Designing a minibinder against a MoaF-like domain-containing protein

The target was a bacterial MoaF-like domain-containing protein.

Target sequence: MAQSNYPAIGHIYEARFGDLAYHLDFKADGKTMEFTSIGNAAPVAEPVVTVEYTAKEVASGVFMVYWKEPDGSTVVHVEDFNQNKVFTNITLPNHDFLNLEGSFNLVR

Starting binder sequence: DSDKIAAFALSRALFYINEAYGDDPDVEGFTVRVRVGEDEARERRMRELLIRLAEEYLPDWDYDTDFSRDDDGNLYLIVRRR

This is the structural model for those sequences.
């Protein structure tokens, strides 16, 4: 499942779709990613959610990245590291179908 | 549809908050924030949404259904351990 040429490995990225935003911490193992929603709850930190993902380069610097979430949702990203853009498709357990476009920037 | 996005984001956050902190006695409470701006119709829909989500995901918590609002157009649900 690990993708050794995926640029996000070992880094934290911000994926932002307007008011919907996340920090995505791509662990050094190249297999797991931990994400946190930005700013929906205080005073506690947003909970960290861990997923196992797959990343495939589909064009130079453009990756299709996908995973399942513990609540049964599925997520597919297309991440363009050349333009710092991300497209997301999210299918919820109730079959609601979200398609959003946003920014994808290194945080560290 | 911004309401669908808000419903998704809040449902996801509340599901994971309850999974992570529901049994943690050190977490006495939290607030849930949603941006409504100056849109009264959106505020009404978000109040209804937050009540529905609290009933579904926060059954063991107390919360104030009168909500709080700040000057920046944010609506807050204040949640406290029962």
């Amino acid at each position: 499942m690990a993708q050794s040429n995926y640029p996000a490995i070992g880094h934290i990225y911000e994926a932002r779709f307007g008011d919907l935003a996340y920090h995505l911490d791509f662990k050094a193992d190249g297999k797991t990613m931990e994400f946190t929603s930005i700013g929906n709850a205080a005073p506690v930190a947003e909970p960290v959610v861990t997923v196992e993902y797959t990343a495939k380069e589909v064009a130079s610097g453009v990756f299709m990245v996908y995973w399942k979430e513990p609540d049964g949702s599925t997520v597919v990203h297309v991440e363009d590291f050349n333009q710092n853009k991300v497209f997301t498709n999210i299918t919820l357990p109730n079959h609601d179908f979200l398609n959003l476009e946003g920014s994808f920037n290194l945080v560290r | 549809d911004s309401d669908k996005i808000a419903a998704f984001a809040l449902s996801r956050a509340l599901f994971y908050i309850n999974e992570a902190y529901g049994d943690d006695p050190d977490v006495e409470g939290f607030t849930v924030r949603v941006r409504v701006g100056e849109d009264e119709a959106r505020e009404r829909r978000m109040r209804e949404l937050l009540i529905r989500l609290a009933e579904e995901y926060l059954p063991d918590w107390d919360y104030d259904t009168d909500f709080s609002r700040d000057d920046d157009g944010n609506l807050y649900l204040i949640v406290r351990r029962r």

All structures and binding outcomes here were computed predictions, untested by experiment.

The first step substituted K to I at position 4 and Y to V at position 16. Were these adopted, the target was predicted to be held more weakly, so the starting design remained the current lead. On the binder's first helix, K4 had no steady target contact, whereas Y16 lay against target F35, V49 and P70. The variant could not be placed reliably, but valine may have been too short to reach that hydrophobic patch.

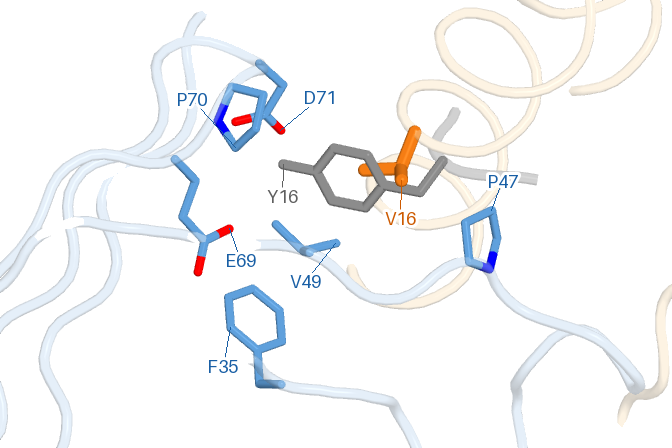
Y to V at position 16 near target F35, V49 and P70, with the old side chain gray, the new one orange and target residues blue. Throughout, dashed lines are the polar contacts of just the one model drawn; the text goes by what most predictions agree on, which may be fewer bonds.

The effect of K to N at position 4 with I to V at position 17 was reduced predicted engagement, and both were dropped. Binder I17, on the first helix, had rested on target P47. Losing a carbon may have loosened that contact, although the new binding geometry was uncertain.

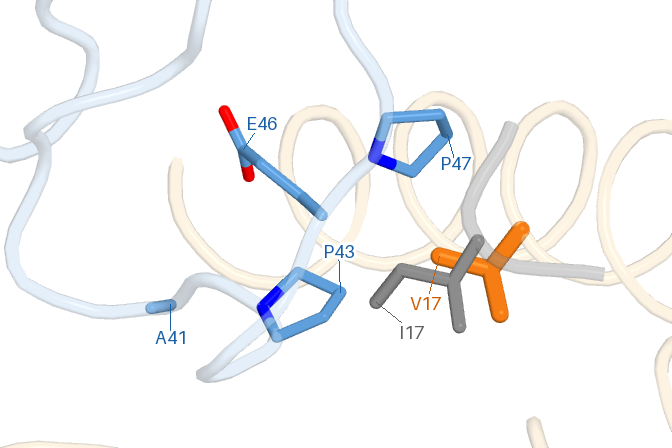
I to V at position 17, near target P43, E46 and P47.

A variant with A to L at position 20 and R to F at position 35 was predicted to be a looser binder and was set aside. Binder A20 had met target P47, while R35, on the binder's first strand, had no stable partner. No dependable pose emerged, so crowding by leucine was only a possible cause.

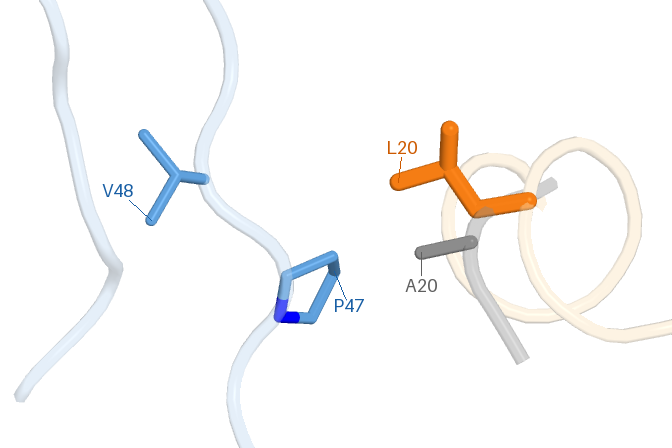
A to L at position 20, beside target P47 and V48.

With F to I at both positions 8 and 30, predicted binding held steady, and the current lead was retained. Binder F8, on the first helix, had covered target L20, I90, L92 and L98; the smaller isoleucine reached only L92 and L98. On the binder's strand, F30 had grazed target A42, P43 and V44, whereas I30 settled against V44. A hydrophobic gain there may have offset the loss on the helix.

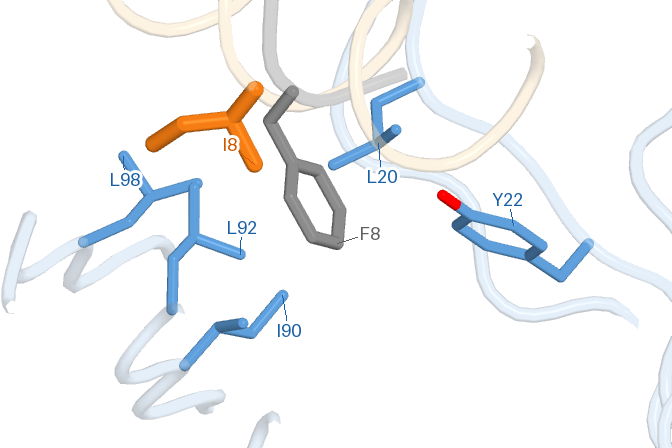
F to I at position 8, among target L20, I90, L92 and L98.

Had F to M at position 8 and R to A at position 12 been adopted, the predicted hold on the target would have been far weaker. Binder R12, a helical turn from F8, had formed a hydrogen bond to target Y22 and a salt bridge with target E69. Alanine could do neither, and methionine lacked the broad ring of F8. Either loss could have mattered in this discarded variant, whose position on the target was unresolved.

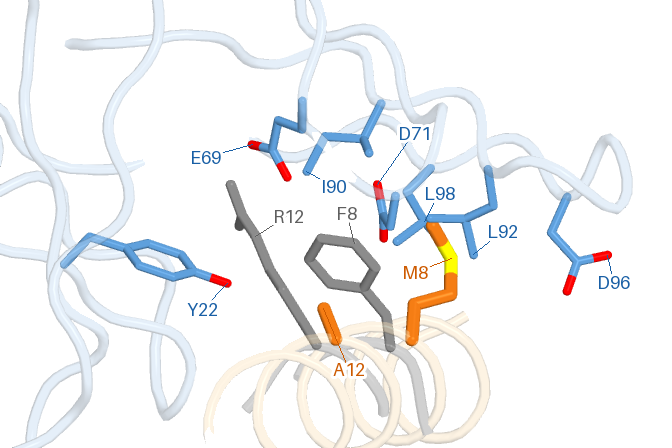
F to M at position 8 and R to A at position 12, overlaid on the earlier pose near target Y22, E69 and L92.

Substituting F to M at position 15 and V to I at position 32 reduced modelled engagement, and neither was kept. The binder's helical F15 had leaned on target D71, and its strand residue V32 had only brushed target N40. These contacts did not explain the decline, and the new ones were uncertain.

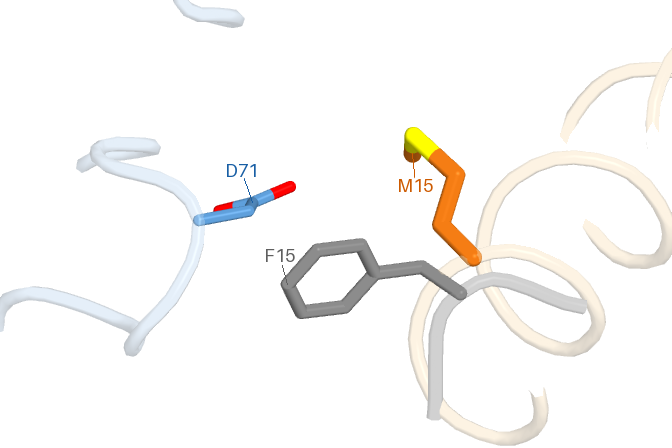
F to M at position 15, beside target D71.

The next step, F to I at position 15 with R to Y at position 33, gave a binder expected to be looser than the current lead, which stayed. Binder R33 had hydrogen-bonded to the backbone of target G39 and paired, main chain to main chain, with target N40. Tyrosine may have disturbed this strand pairing, or branched isoleucine may have fitted poorly against target D71; no reliable structure distinguished the two.

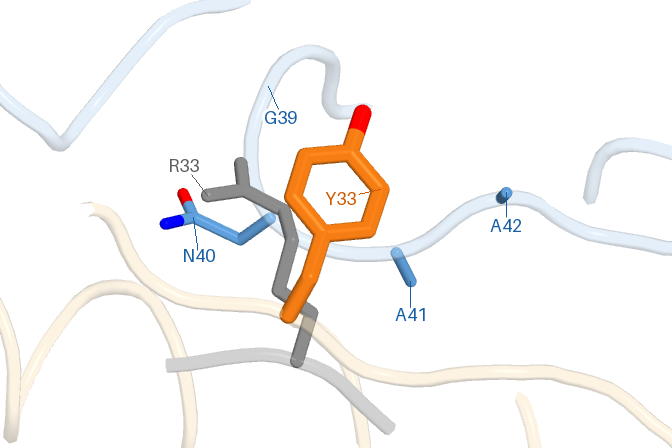
R to Y at position 33, near target G39, N40 and A42.

With F to Y at position 15 and G to S at position 29, computed binding was about unchanged, and the pair was not carried forward. Tyrosine lay against target D71 as phenylalanine had, suggesting that either ring served. Serine on the binder's strand, like glycine before it, only skimmed target P43 and V44.

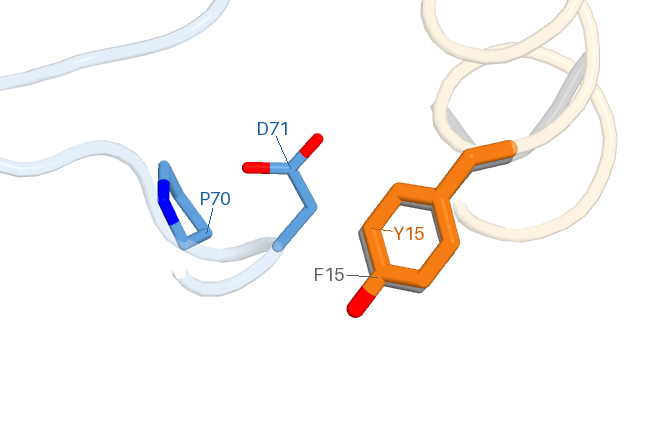
F to Y at position 15, beside target P70 and D71.

Were I to M at position 5 and R to L at position 12 adopted, the target was expected to be held far more weakly, so both were rejected. Binder I5, early in the first helix, had contacted target L100. Although the variant had no trustworthy pose, leucine could not replace the polar bonds of R12 to target Y22 and E69, a plausible source of the loss.

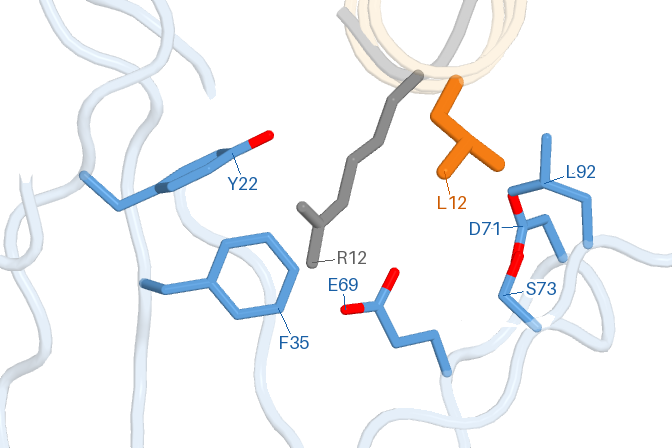
R to L at position 12, overlaid on the earlier pose near target Y22, F35 and E69.

The predicted effect of Y to R at position 16 with R to Y at position 33 was reduced engagement, and the current lead stood. A flexible, charged side chain probably suited target F35, V49 and P70 less well than a ring. However, the new contacts were unresolved, and the strand's bonds to target G39 and N40 may also have suffered.

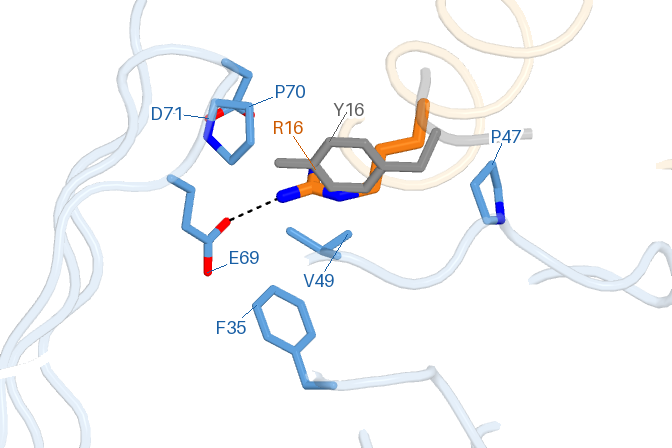
Y to R at position 16, near target F35, V49 and P70.

Combining R to Y at position 12 with Y to M at position 16 gave a far looser binder in the prediction, and it was abandoned. It lacked both the charge that had paired with target E69 and the ring that had met target F35, and it found no convincing placement. Alanine, leucine and tyrosine at binder position 12 had each accompanied a large loss, implicating the arginine, though never in isolation.

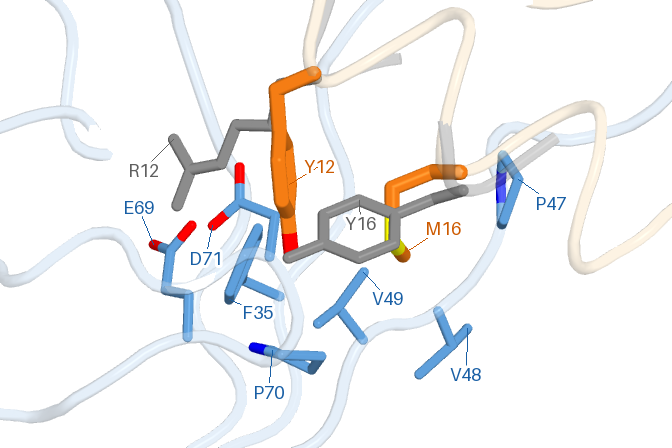
R to Y at position 12 and Y to M at position 16, overlaid on the earlier pose near target F35, V49 and E69.

With F to Y at position 15 and Y to L at position 21, predicted binding weakened, and neither was retained. Binder Y21, late in the first helix, had lain over target V44 and P47 and hydrogen-bonded to the backbone of target A45. The new pose was doubtful, but since Y15 had been tolerated earlier, losing the ring and hydroxyl at position 21 seemed the likelier cause.

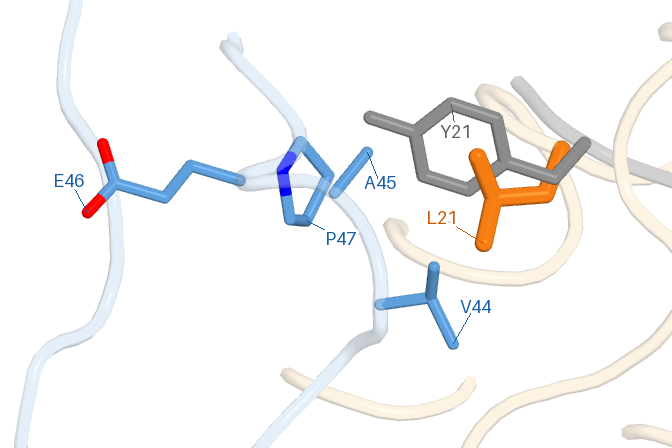
Y to L at position 21, along target V44, A45 and P47.

Had Y to F at position 16 and A to E at position 20 been adopted, the modelled hold would have been weaker, so the current lead was unchanged. Phenylalanine preserved the ring that had faced target F35 but lacked the hydroxyl, while glutamate put a charge where alanine had met nonpolar target P47. Without a reliable pose, neither could be singled out.

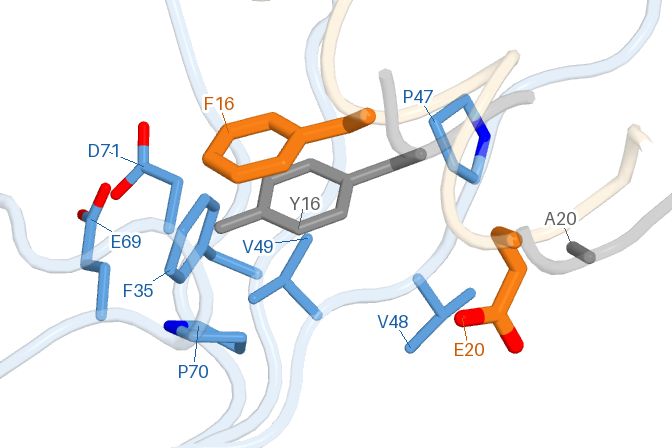
Y to F at position 16 and A to E at position 20, near target F35, P47 and E69.

The effect of S to P at position 2 with A to G at position 9 was greatly improved predicted engagement, and this variant became the current lead. Position 2 made no steady target contact before or after. Binder A9 had lightly touched target L20 and N40; G9 lightly touched L20 and Y22. Elsewhere, binder I17 and F30 gained contact with target A41, binder T31 gained a backbone hydrogen bond to it, and binder R33 lost its backbone bond to target N40. Removing a methyl group may have let the helix settle differently, and proline may have stabilized the helix's start, but neither was tested alone.

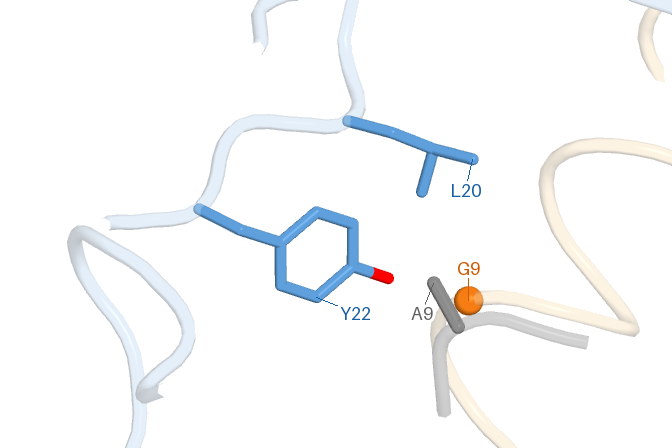
A to G at position 9, near target L20 and Y22.

Adding Y to W at position 21 and E to R at position 48 gave a binder predicted to be tighter, and it took over as the current lead. Binder Y21 had touched target V44 and bonded to the A45 backbone; the larger W21 spread across target A45, E46 and P47. Position 48, on the second helix, had no steady target partner in either form. The pose shifted: binder L10 gained target A41 and A42, and binder A13 gained target P43, while binder Y16, I17 and V27 lost target P47, A41 and V44, respectively. The broad indole plausibly suited this loop, though an indirect effect of the charge reversal could not be excluded.

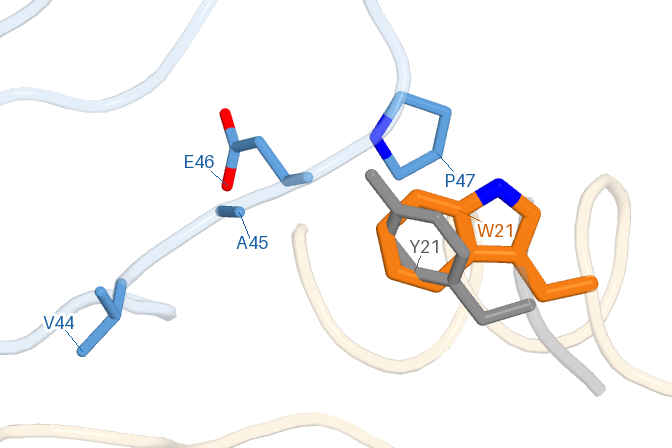
Y to W at position 21, along target A45, E46 and P47.

With A to E at position 13 and Y to E at position 16, computed binding weakened sharply, and both were discarded. In the current lead, binder A13 sat against target P43, and binder Y16 covered target F35, V49 and P70 while hydrogen-bonding to E69. The variant's placement was uncertain, but burying carboxylates against nonpolar residues, close to acidic target E69, was probably costly.

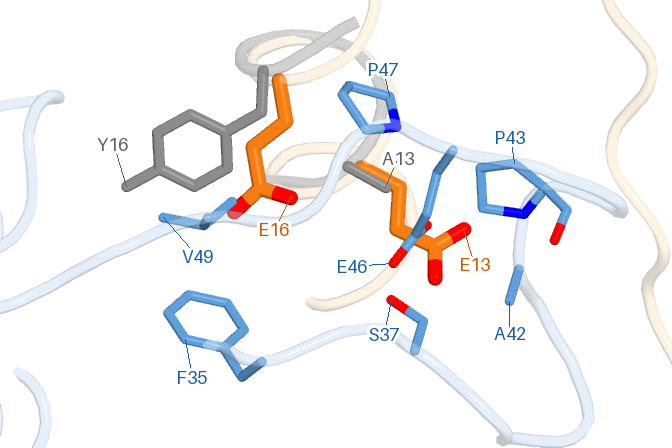
A to E at position 13 and Y to E at position 16, overlaid on the earlier pose near target F35, P43 and V49.

Were W to I at position 21 and R to N at position 42 adopted, the target was predicted to be held far more weakly, so neither went forward. Isoleucine probably could not span target A45 to P47 as tryptophan had. Neutral asparagine could not maintain the salt bridge from binder R42, on the second helix, to target D19. No dependable pose showed which mattered more.

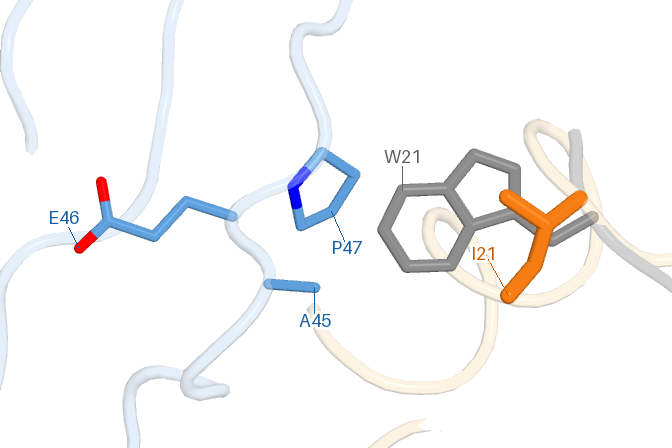
W to I at position 21, beside target A45, E46 and P47.

Substituting A to L at position 13 and R to L at position 33 greatly reduced predicted engagement, and the current lead was kept. Binder L13 reached target A41 and A42 as well as P43, but binder L10, I17 and A20 lost target A42, P43 and P47, respectively. Binder L33 kept a backbone pairing with target A42 but lost arginine's bond to target G39. Extra bulk at position 13 may have wedged the helix away from the target, with the missing bond adding to the cost.

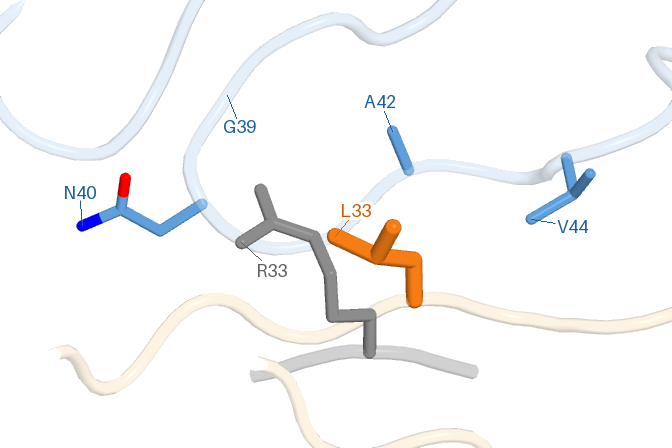
R to L at position 33, near target G39, N40 and A42.

The best design carried S to P at position 2, A to G at position 9, Y to W at position 21 and E to R at position 48. It was predicted to bind far better than the start, with a confidently modelled interface.

Final binder sequence: DPDKIAAFGLSRALFYINEAWGDDPDVEGFTVRVRVGEDEARERRMRRLLIRLAEEYLPDWDYDTDFSRDDDGNLYLIVRRR

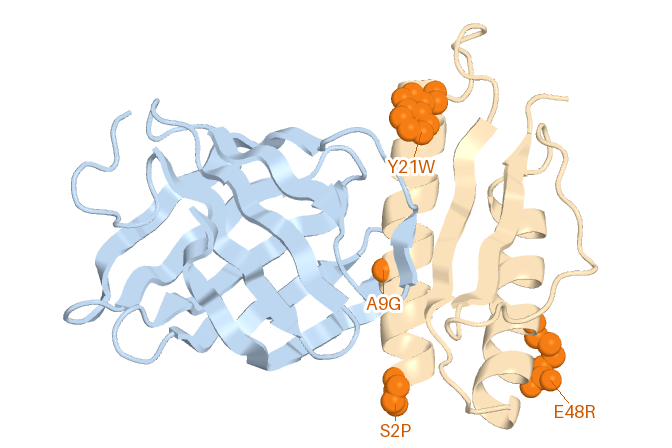
The final complex, with the target pale blue, the binder pale orange and side chains that differ from the start as orange spheres.

The predictions favored a binder that laid a helix and a strand against this target. On the helix, they favored hydrophobic I5 and F8 against the target's leucine-rich patch, arginine at 12 for target Y22 and E69, an aromatic ring at 15 beside target D71, tyrosine at 16 over target F35, V49 and P70, and tryptophan at 21 along target A45 to P47. Nonpolar binder L10 and I17, with small residues at 9, 13 and 20, completed that face. On the strand, binder T31, R33 and R35 paired through their backbones with target V44, A42 and N40, while binder R42 on the second helix supplied a positive charge for target D19. With the caution that substitutions always came in pairs, the predictions argued against replacing arginine at 12 or 33, removing the rings at 16 or 21, and adding bulk or negative charge at 13 or 20.